# Fitting a minibinder to citrate lyase acyl carrier protein

How can a small helical binder cover a surface where oily side chains lie among charged ones? Burying the former is favorable, while taking water away from the latter is costly. Here that surface belongs to bacterial citrate lyase acyl carrier protein.

Target sequence: MELKKPAAAGTMESSDVMVTMCPNPGGGIQIELDSDVKAIFGRAIERTARDVLEEFGVKDALVRMVDKGALDFTIRARVQCAICRSAEVRYDWAKEDPCDRI

Starting 84-residue minibinder: SKMLKELYNFLSQDFESADQFKNFFAYFMNEFVKELKKRGIPGADEIKERFDALLDLFEKNPFSLSQAISIAKKHIDQDAEILN

The two are predicted to dock like this:
């Protein structure tokens, strides 16, 4: 999947994460993280972001994350939203049977 | 709780269309339910059933963006009651 434009998802609110994402052709995935818990959880936060990028087949991205204490599921959702906005694609939940996801 | 705050934070995002909202909401709620079950939180199965019914409603009805957000917000308020 190829990113086409700068995009963002999330907020700066408590328990949220602001994710911004830009195309980076040929530069790979580069993640810049700002988090009060970076020393303890920075690798886990970055791993979560890389897992979502990998799931959506994104090979090149400049990603900035400002974490205000978001849980893992919120980080995943914000990164997914930023990917879809930046790539100008929609997530098609109809391809995944909701019963099979549980 | 922190999980409920994150649910309401999702609704505070700007969405461009009803289709975009419905797709992002579906992804978010699937991840949210997975986290509830992972943590063993009571009410996760009921919330899953309610979420599945809401997705079916969105599939069958061409709601506007504002209608879809309003319906989702009402359902989330009821989910908050389940979670206490």
């Amino acid at each position: 999947m190829e990113l086409k434009k700068p995009a963002a998802a999330g907020t700066m609110e408590s328990s949220d994460v602001m994710v911004t994402m830009c195309p980076n052709p040929g530069g790979g995935i580069q993640i810049e993280l700002d988090s009060d818990v970076k020393a303890i959880f920075g690798r886990a936060i970055e791993r979560t972001a890389r897992d979502v990028l990998e799931e959506f087949g994104v090979k090149d991205a400049l990603v900035r994350m400002v974490d205000k204490g978001a849980l893992d599921f919120t980080i995943r959702a914000r990164v997914q939203c930023a990917i879809c906005r930046s790539a100008e694609v929609r997530y098609d939940w109809a391809k995944e049977d909701p019963c099979d996801r549980i | 709780s922190k999980m409920l705050k994150e649910l309401y934070n999702f609704l505070s995002q700007d969405f461009e269309s009803a289709d975009q909202f419905k797709n992002f909401f579906a992804y978010f709620m699937n991840e949210f339910v997975k986290e509830l079950k992972k943590r063993g939180i009571p009410g996760a199965d009921e919330i899953k059933e309610r979420f599945d019914a809401l997705l079916d409603l969105f599939e069958k009805n061409p709601f506007s963006l504002s209608q879809a957000i309003s319906i989702a917000k009402k359902h989330i308020d009821q989910d908050a009651e389940i979670l206490n």

All structures and binding effects here are computed, not measured. Each candidate carries one binder mutation and is compared with the parent sequence, the best design so far.

## D19Q

Q: Suppose D19Q is present. Is the binder poorer?

A: Yes, it is predicted to be poorer, and Asp19 stays in helix 2. Neither version has a reliably modelled position on the target, so contacts cannot explain the result.

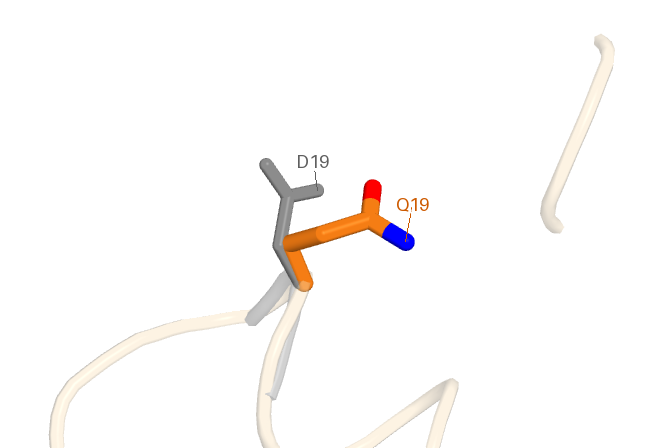
D19Q, with the old binder laid onto the new pose, the old side chain gray and the new orange; target residues, blue in close-ups, are too distant to draw. The close-ups each come from a single predicted structure, whose polar contacts are dashed; the discussion ignores those that don't recur across predictions.

## S12K

Q: What is the impact of S12K on binding strength?

A: Predicted strength increases greatly, and this candidate becomes the parent sequence. With serine, the binder has no dependable placement. Lys12, in helix 1, lies against target Glu13 and forms a salt bridge, a pairing of opposite charges that plausibly helps position the helix.

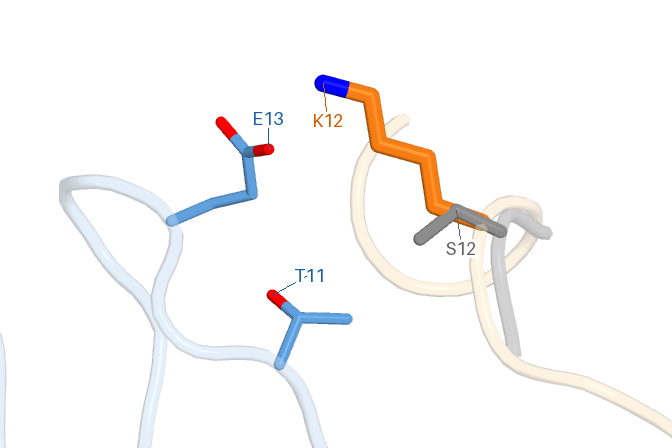
S12K beside target Thr11 and Glu13.

## Q13H

Q: Does Q13H loosen the binder's hold?

A: Yes, the modelled hold is far weaker, so Gln13 stays. This loop glutamine rests against target Arg78, whereas the histidine candidate cannot be placed reliably. A rigid ring may fit poorly where a flexible amide sits.

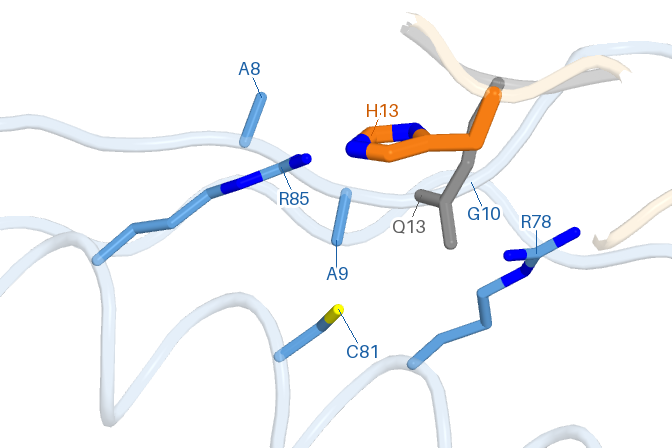
Q13H laid onto the earlier pose, near target Gly10, Arg78, Cys81 and Arg85.

## F28W

Q: If we introduce F28W, should the binder improve?

A: No, expect a decline. Phe28, in helix 2, meets target Phe73 and Ala77, and tryptophan also reaches Thr74 and Arg78. The added contact brings no benefit, perhaps because the larger ring crowds the site. Phe28 remains.

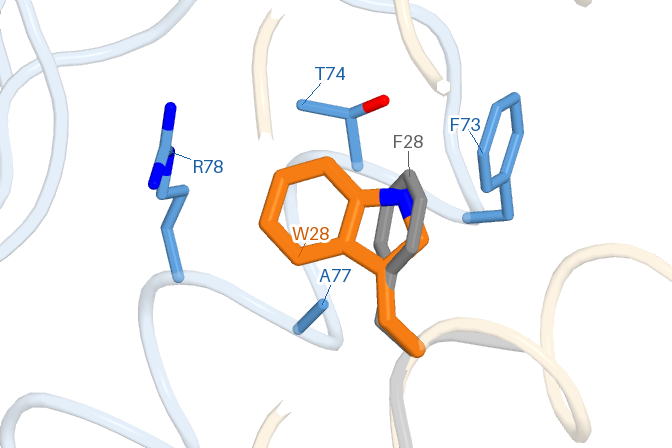
F28W among target Phe73, Thr74, Ala77 and Arg78.

## F58I

Q: Suppose the binder carries F58I. Does it bind more poorly?

A: No, it is predicted to bind about as well. Phe58, in helix 3, only grazes target Trp93, so little seems lost when isoleucine makes no lasting contact. The parent sequence stands.

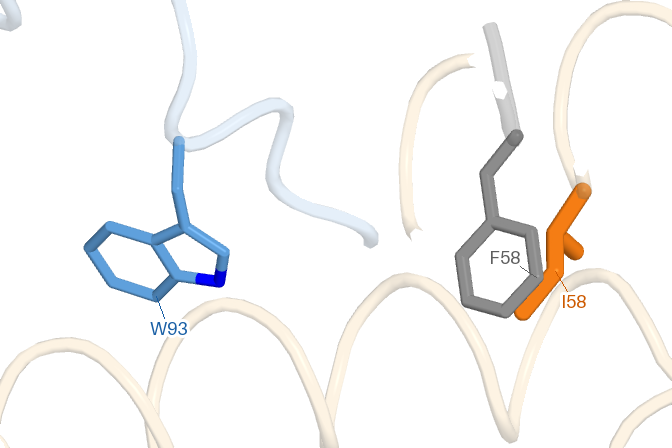
F58I near target Trp93.

## K2E

Q: How does K2E affect binding strength?

A: Computed strength falls sharply, and Lys2 stays. This helix 1 lysine hydrogen-bonds to the target's Ser15 and Gly69 backbone and leans on Leu71. With glutamate, no convincing complex emerges, suggesting that negative charge is unwelcome here.

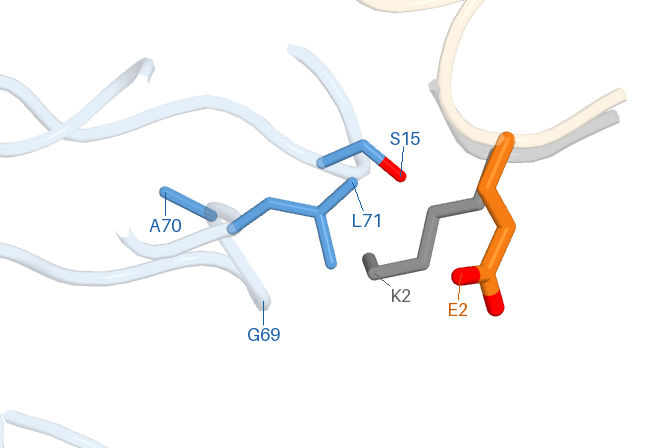
K2E near target Ser15, Gly69, Ala70 and Leu71.

## D19L

Q: May I ask whether D19L weakens the hold?

A: Yes, the predicted hold is greatly reduced. In the parent sequence, Asp19 forms a salt bridge with target Arg90. Leucine cannot pair with that charge, which may contribute to this candidate's uncertain placement. Asp19 is retained.

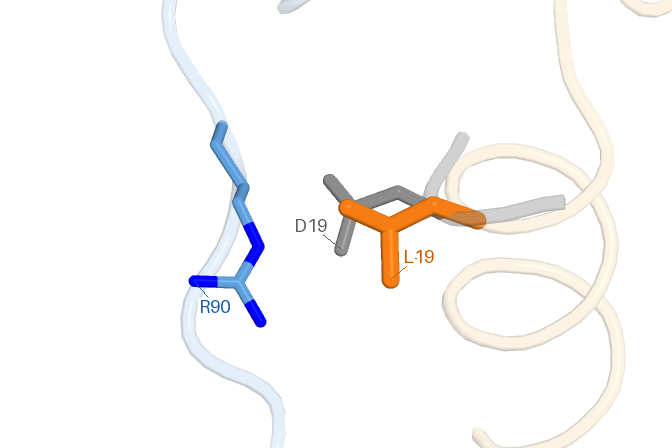
D19L beside target Arg90.

## Y27I

Q: Should we expect improvement from Y27I?

A: Yes, a large improvement is expected, making this the parent sequence. Tyr27, in helix 2, hydrogen-bonds to target Glu55 and touches Phe56, Ala77, Gln80 and Tyr91. Isoleucine gives up Glu55 and Phe56 but adds Cys81, and its compact shape may seat better against the target helix.

Elsewhere, binder Glu16 gains a salt bridge with target Arg85. Binder Asp19 loses its bridge to target Arg90, so that pairing appears dispensable.

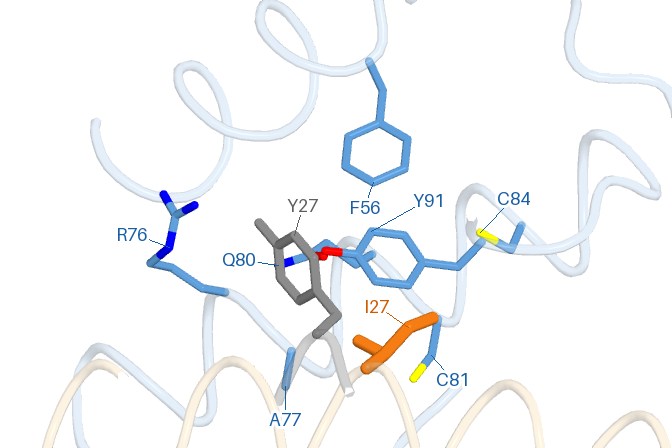
Y27I among target Phe56, Ala77, Gln80, Cys81 and Tyr91.

## F51K

Q: Suppose F51K is present. Does binding suffer?

A: No, predicted binding is about as good as before. Neither side chain at this helix 3 position steadily touches the target, and the mutation is not carried forward.

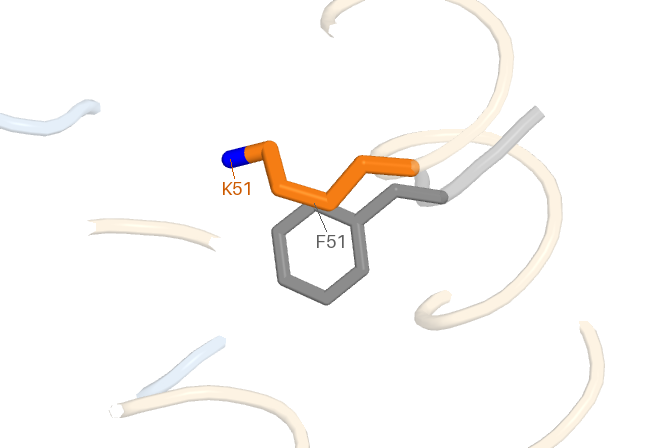
F51K, with no target residue near enough to draw.

## F24D

Q: What does F24D do to binding strength?

A: Modelled strength increases, and this candidate becomes the parent sequence. Phe24, in helix 2, lies against target Cys81 and Arg85. Aspartate keeps the Cys81 contact and forms a salt bridge with Arg85, while binder Glu16 loses its own. A carboxylate here seems to suit the arginine better than an aromatic ring does.

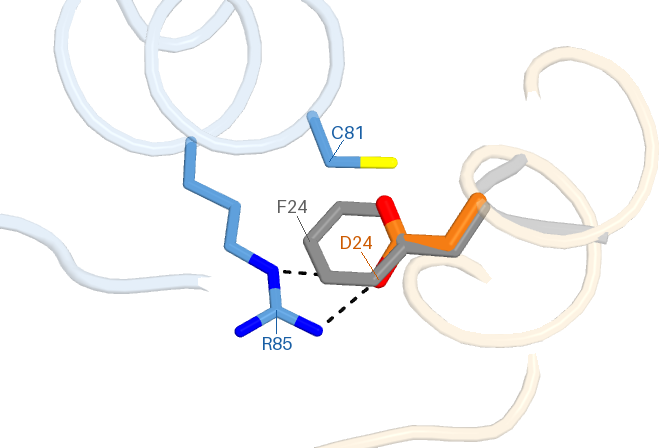
F24D beside target Cys81 and Arg85.

## E31K

Q: Does E31K reduce the hold on the target?

A: Yes, the computed hold is far weaker, so Glu31 stays in helix 2. Both residues touch target Phe73, Arg76 and Ala77 and hydrogen-bond to Gln80, but only glutamate forms a salt bridge with Arg76. Replacing that attraction with a like charge probably explains the drop.

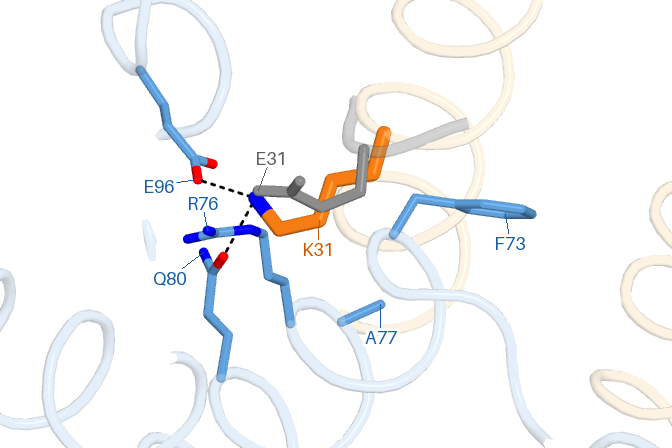
E31K among target Phe73, Arg76, Ala77 and Gln80.

## Q13E

Q: If we introduce Q13E, should binding improve?

A: No, expect no meaningful change, and Gln13 remains. Like glutamine, glutamate hydrogen-bonds to the backbone of target Gly10. It adds salt bridges with target Arg78 and Arg85, but losses may offset them, including the hydrogen bond between binder Asp14's backbone and Arg85.

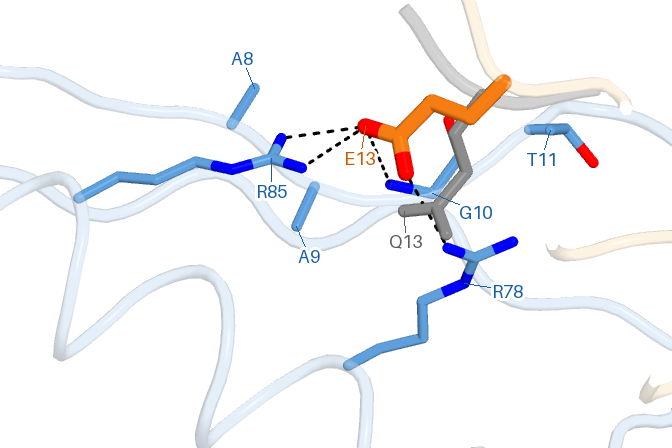
Q13E near target Gly10, Thr11, Arg78 and Arg85.

## K2L

Q: Suppose we make K2L. Is the binder poorer?

A: No, it is predicted to be about as good. Leucine keeps the contact with target Leu71 without lysine's hydrogen bonds, which suggests that those bonds contribute little. The parent sequence is unchanged.

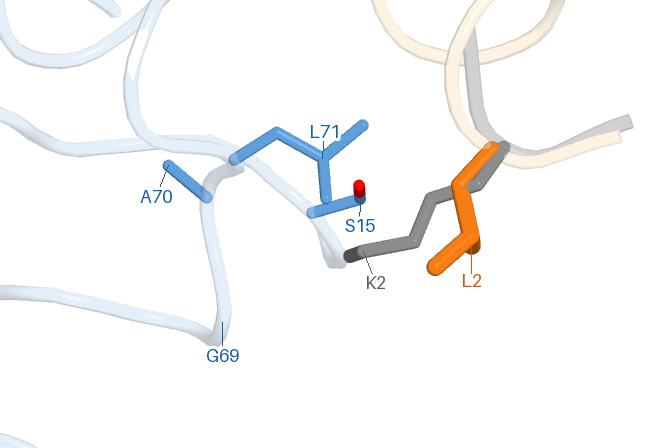
K2L near target Ser15, Gly69, Ala70 and Leu71.

## K2W

Q: What impact does K2W have on binding strength?

A: Predicted strength is essentially unaffected, and Lys2 stays. Tryptophan loses lysine's hydrogen bonds and rests on target Leu71 and Phe73. Since both leucine and tryptophan are tolerated, glutamate's charge is a likelier problem than its size.

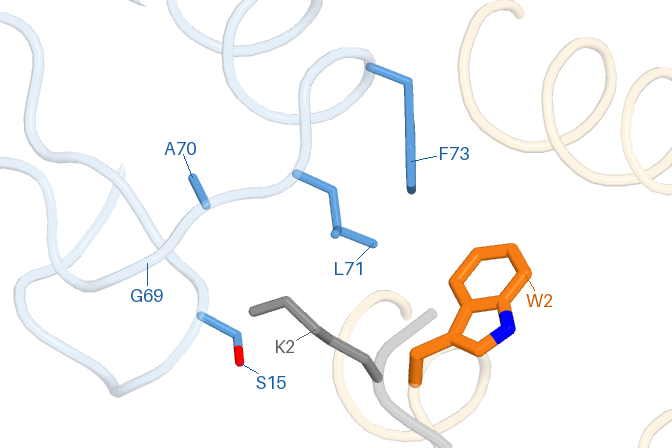
K2W near target Ser15, Gly69, Leu71 and Phe73.

## Q13I

Q: Might Q13I loosen the hold?

A: Yes, the modelled hold is reduced, so Gln13 is kept. Isoleucine still touches target Gly10 but loses the backbone hydrogen bond and the contacts with Thr11 and Arg78. Together with the histidine and glutamate candidates, this suggests a preference for a flexible polar side chain that reaches that backbone.

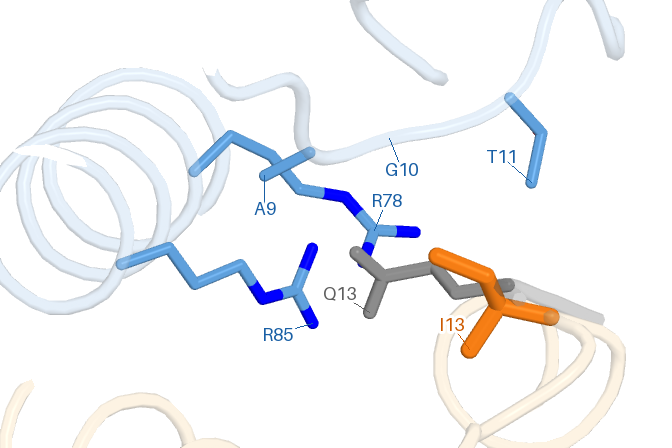
Q13I near target Gly10, Thr11, Arg78 and Arg85.

## I27Y

Q: If we introduce I27Y, should we expect improvement?

A: No, expect a decline, and Ile27 stays. Restored tyrosine reaches target Phe56 and Cys84 but leaves Ala77 and Cys81. Binder Asn30 also loses its hydrogen bond to target Tyr91, and binder Glu59 its salt bridge with target Arg90. The compact side chain again seems to fit better.

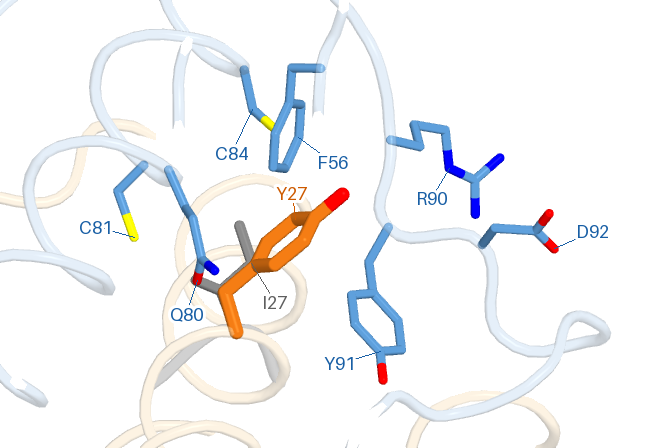
I27Y among target Phe56, Gln80, Cys81, Cys84 and Tyr91.

## M3V

Q: Suppose M3V is present. Does the binder get worse?

A: No, computed binding is about the same. Met3, in helix 1, rests on target Phe73, while the shorter valine only brushes Leu71 and Phe73. Close contact here appears optional, and the parent sequence stands.

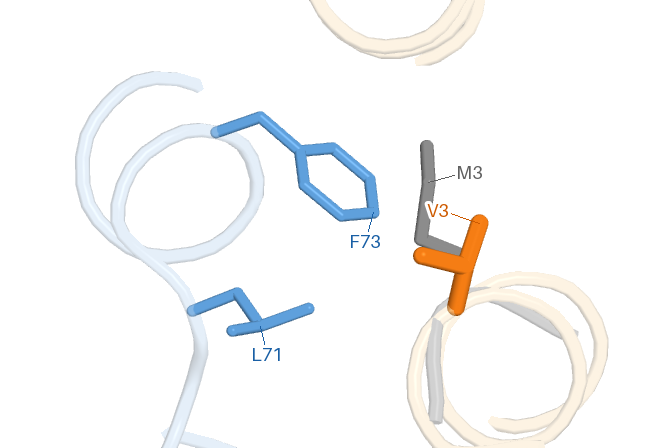
M3V near target Leu71 and Phe73.

## What this target wants from a binder

The best design combines S12K, Y27I and F24D. It is predicted to bind far better than the starting design, with a confidently modelled interface.

Final sequence: SKMLKELYNFLKQDFESADQFKNDFAIFMNEFVKELKKRGIPGADEIKERFDALLDLFEKNPFSLSQAISIAKKHIDQDAEILN

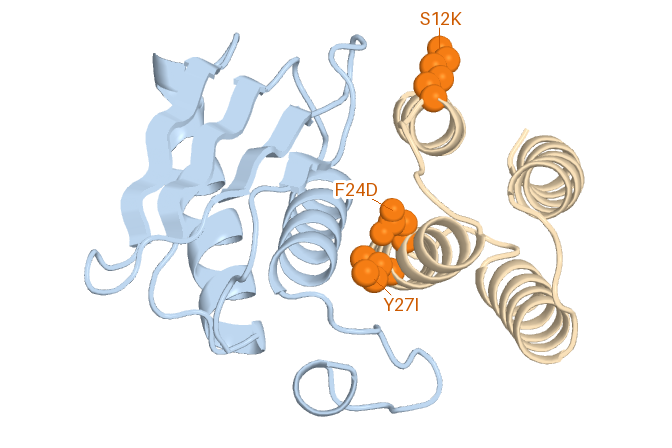
The final complex, with the target pale blue, the binder pale orange and side chains that differ from the start as orange spheres.

The predictions favor a nonpolar center on binder helix 2, with compact Ile27 against target Ala77 and Cys81, and Phe28 against target Phe73 and Ala77. Around it, they favor matched charges: binder Lys12 with target Glu13, binder Asp24 with target Arg85, and binder Glu31 with target Arg76. Binder position 13 does best with glutamine or glutamate reaching the target's Gly10 backbone.

Binder positions 3, 51 and 58 tolerate the mutations tried, and position 2 accepts lysine, leucine or tryptophan. The predictions advise against glutamate at 2, histidine or isoleucine at 13, tyrosine at 27, tryptophan at 28 and lysine at 31. They also favor keeping Asp19, although the final contacts do not explain why.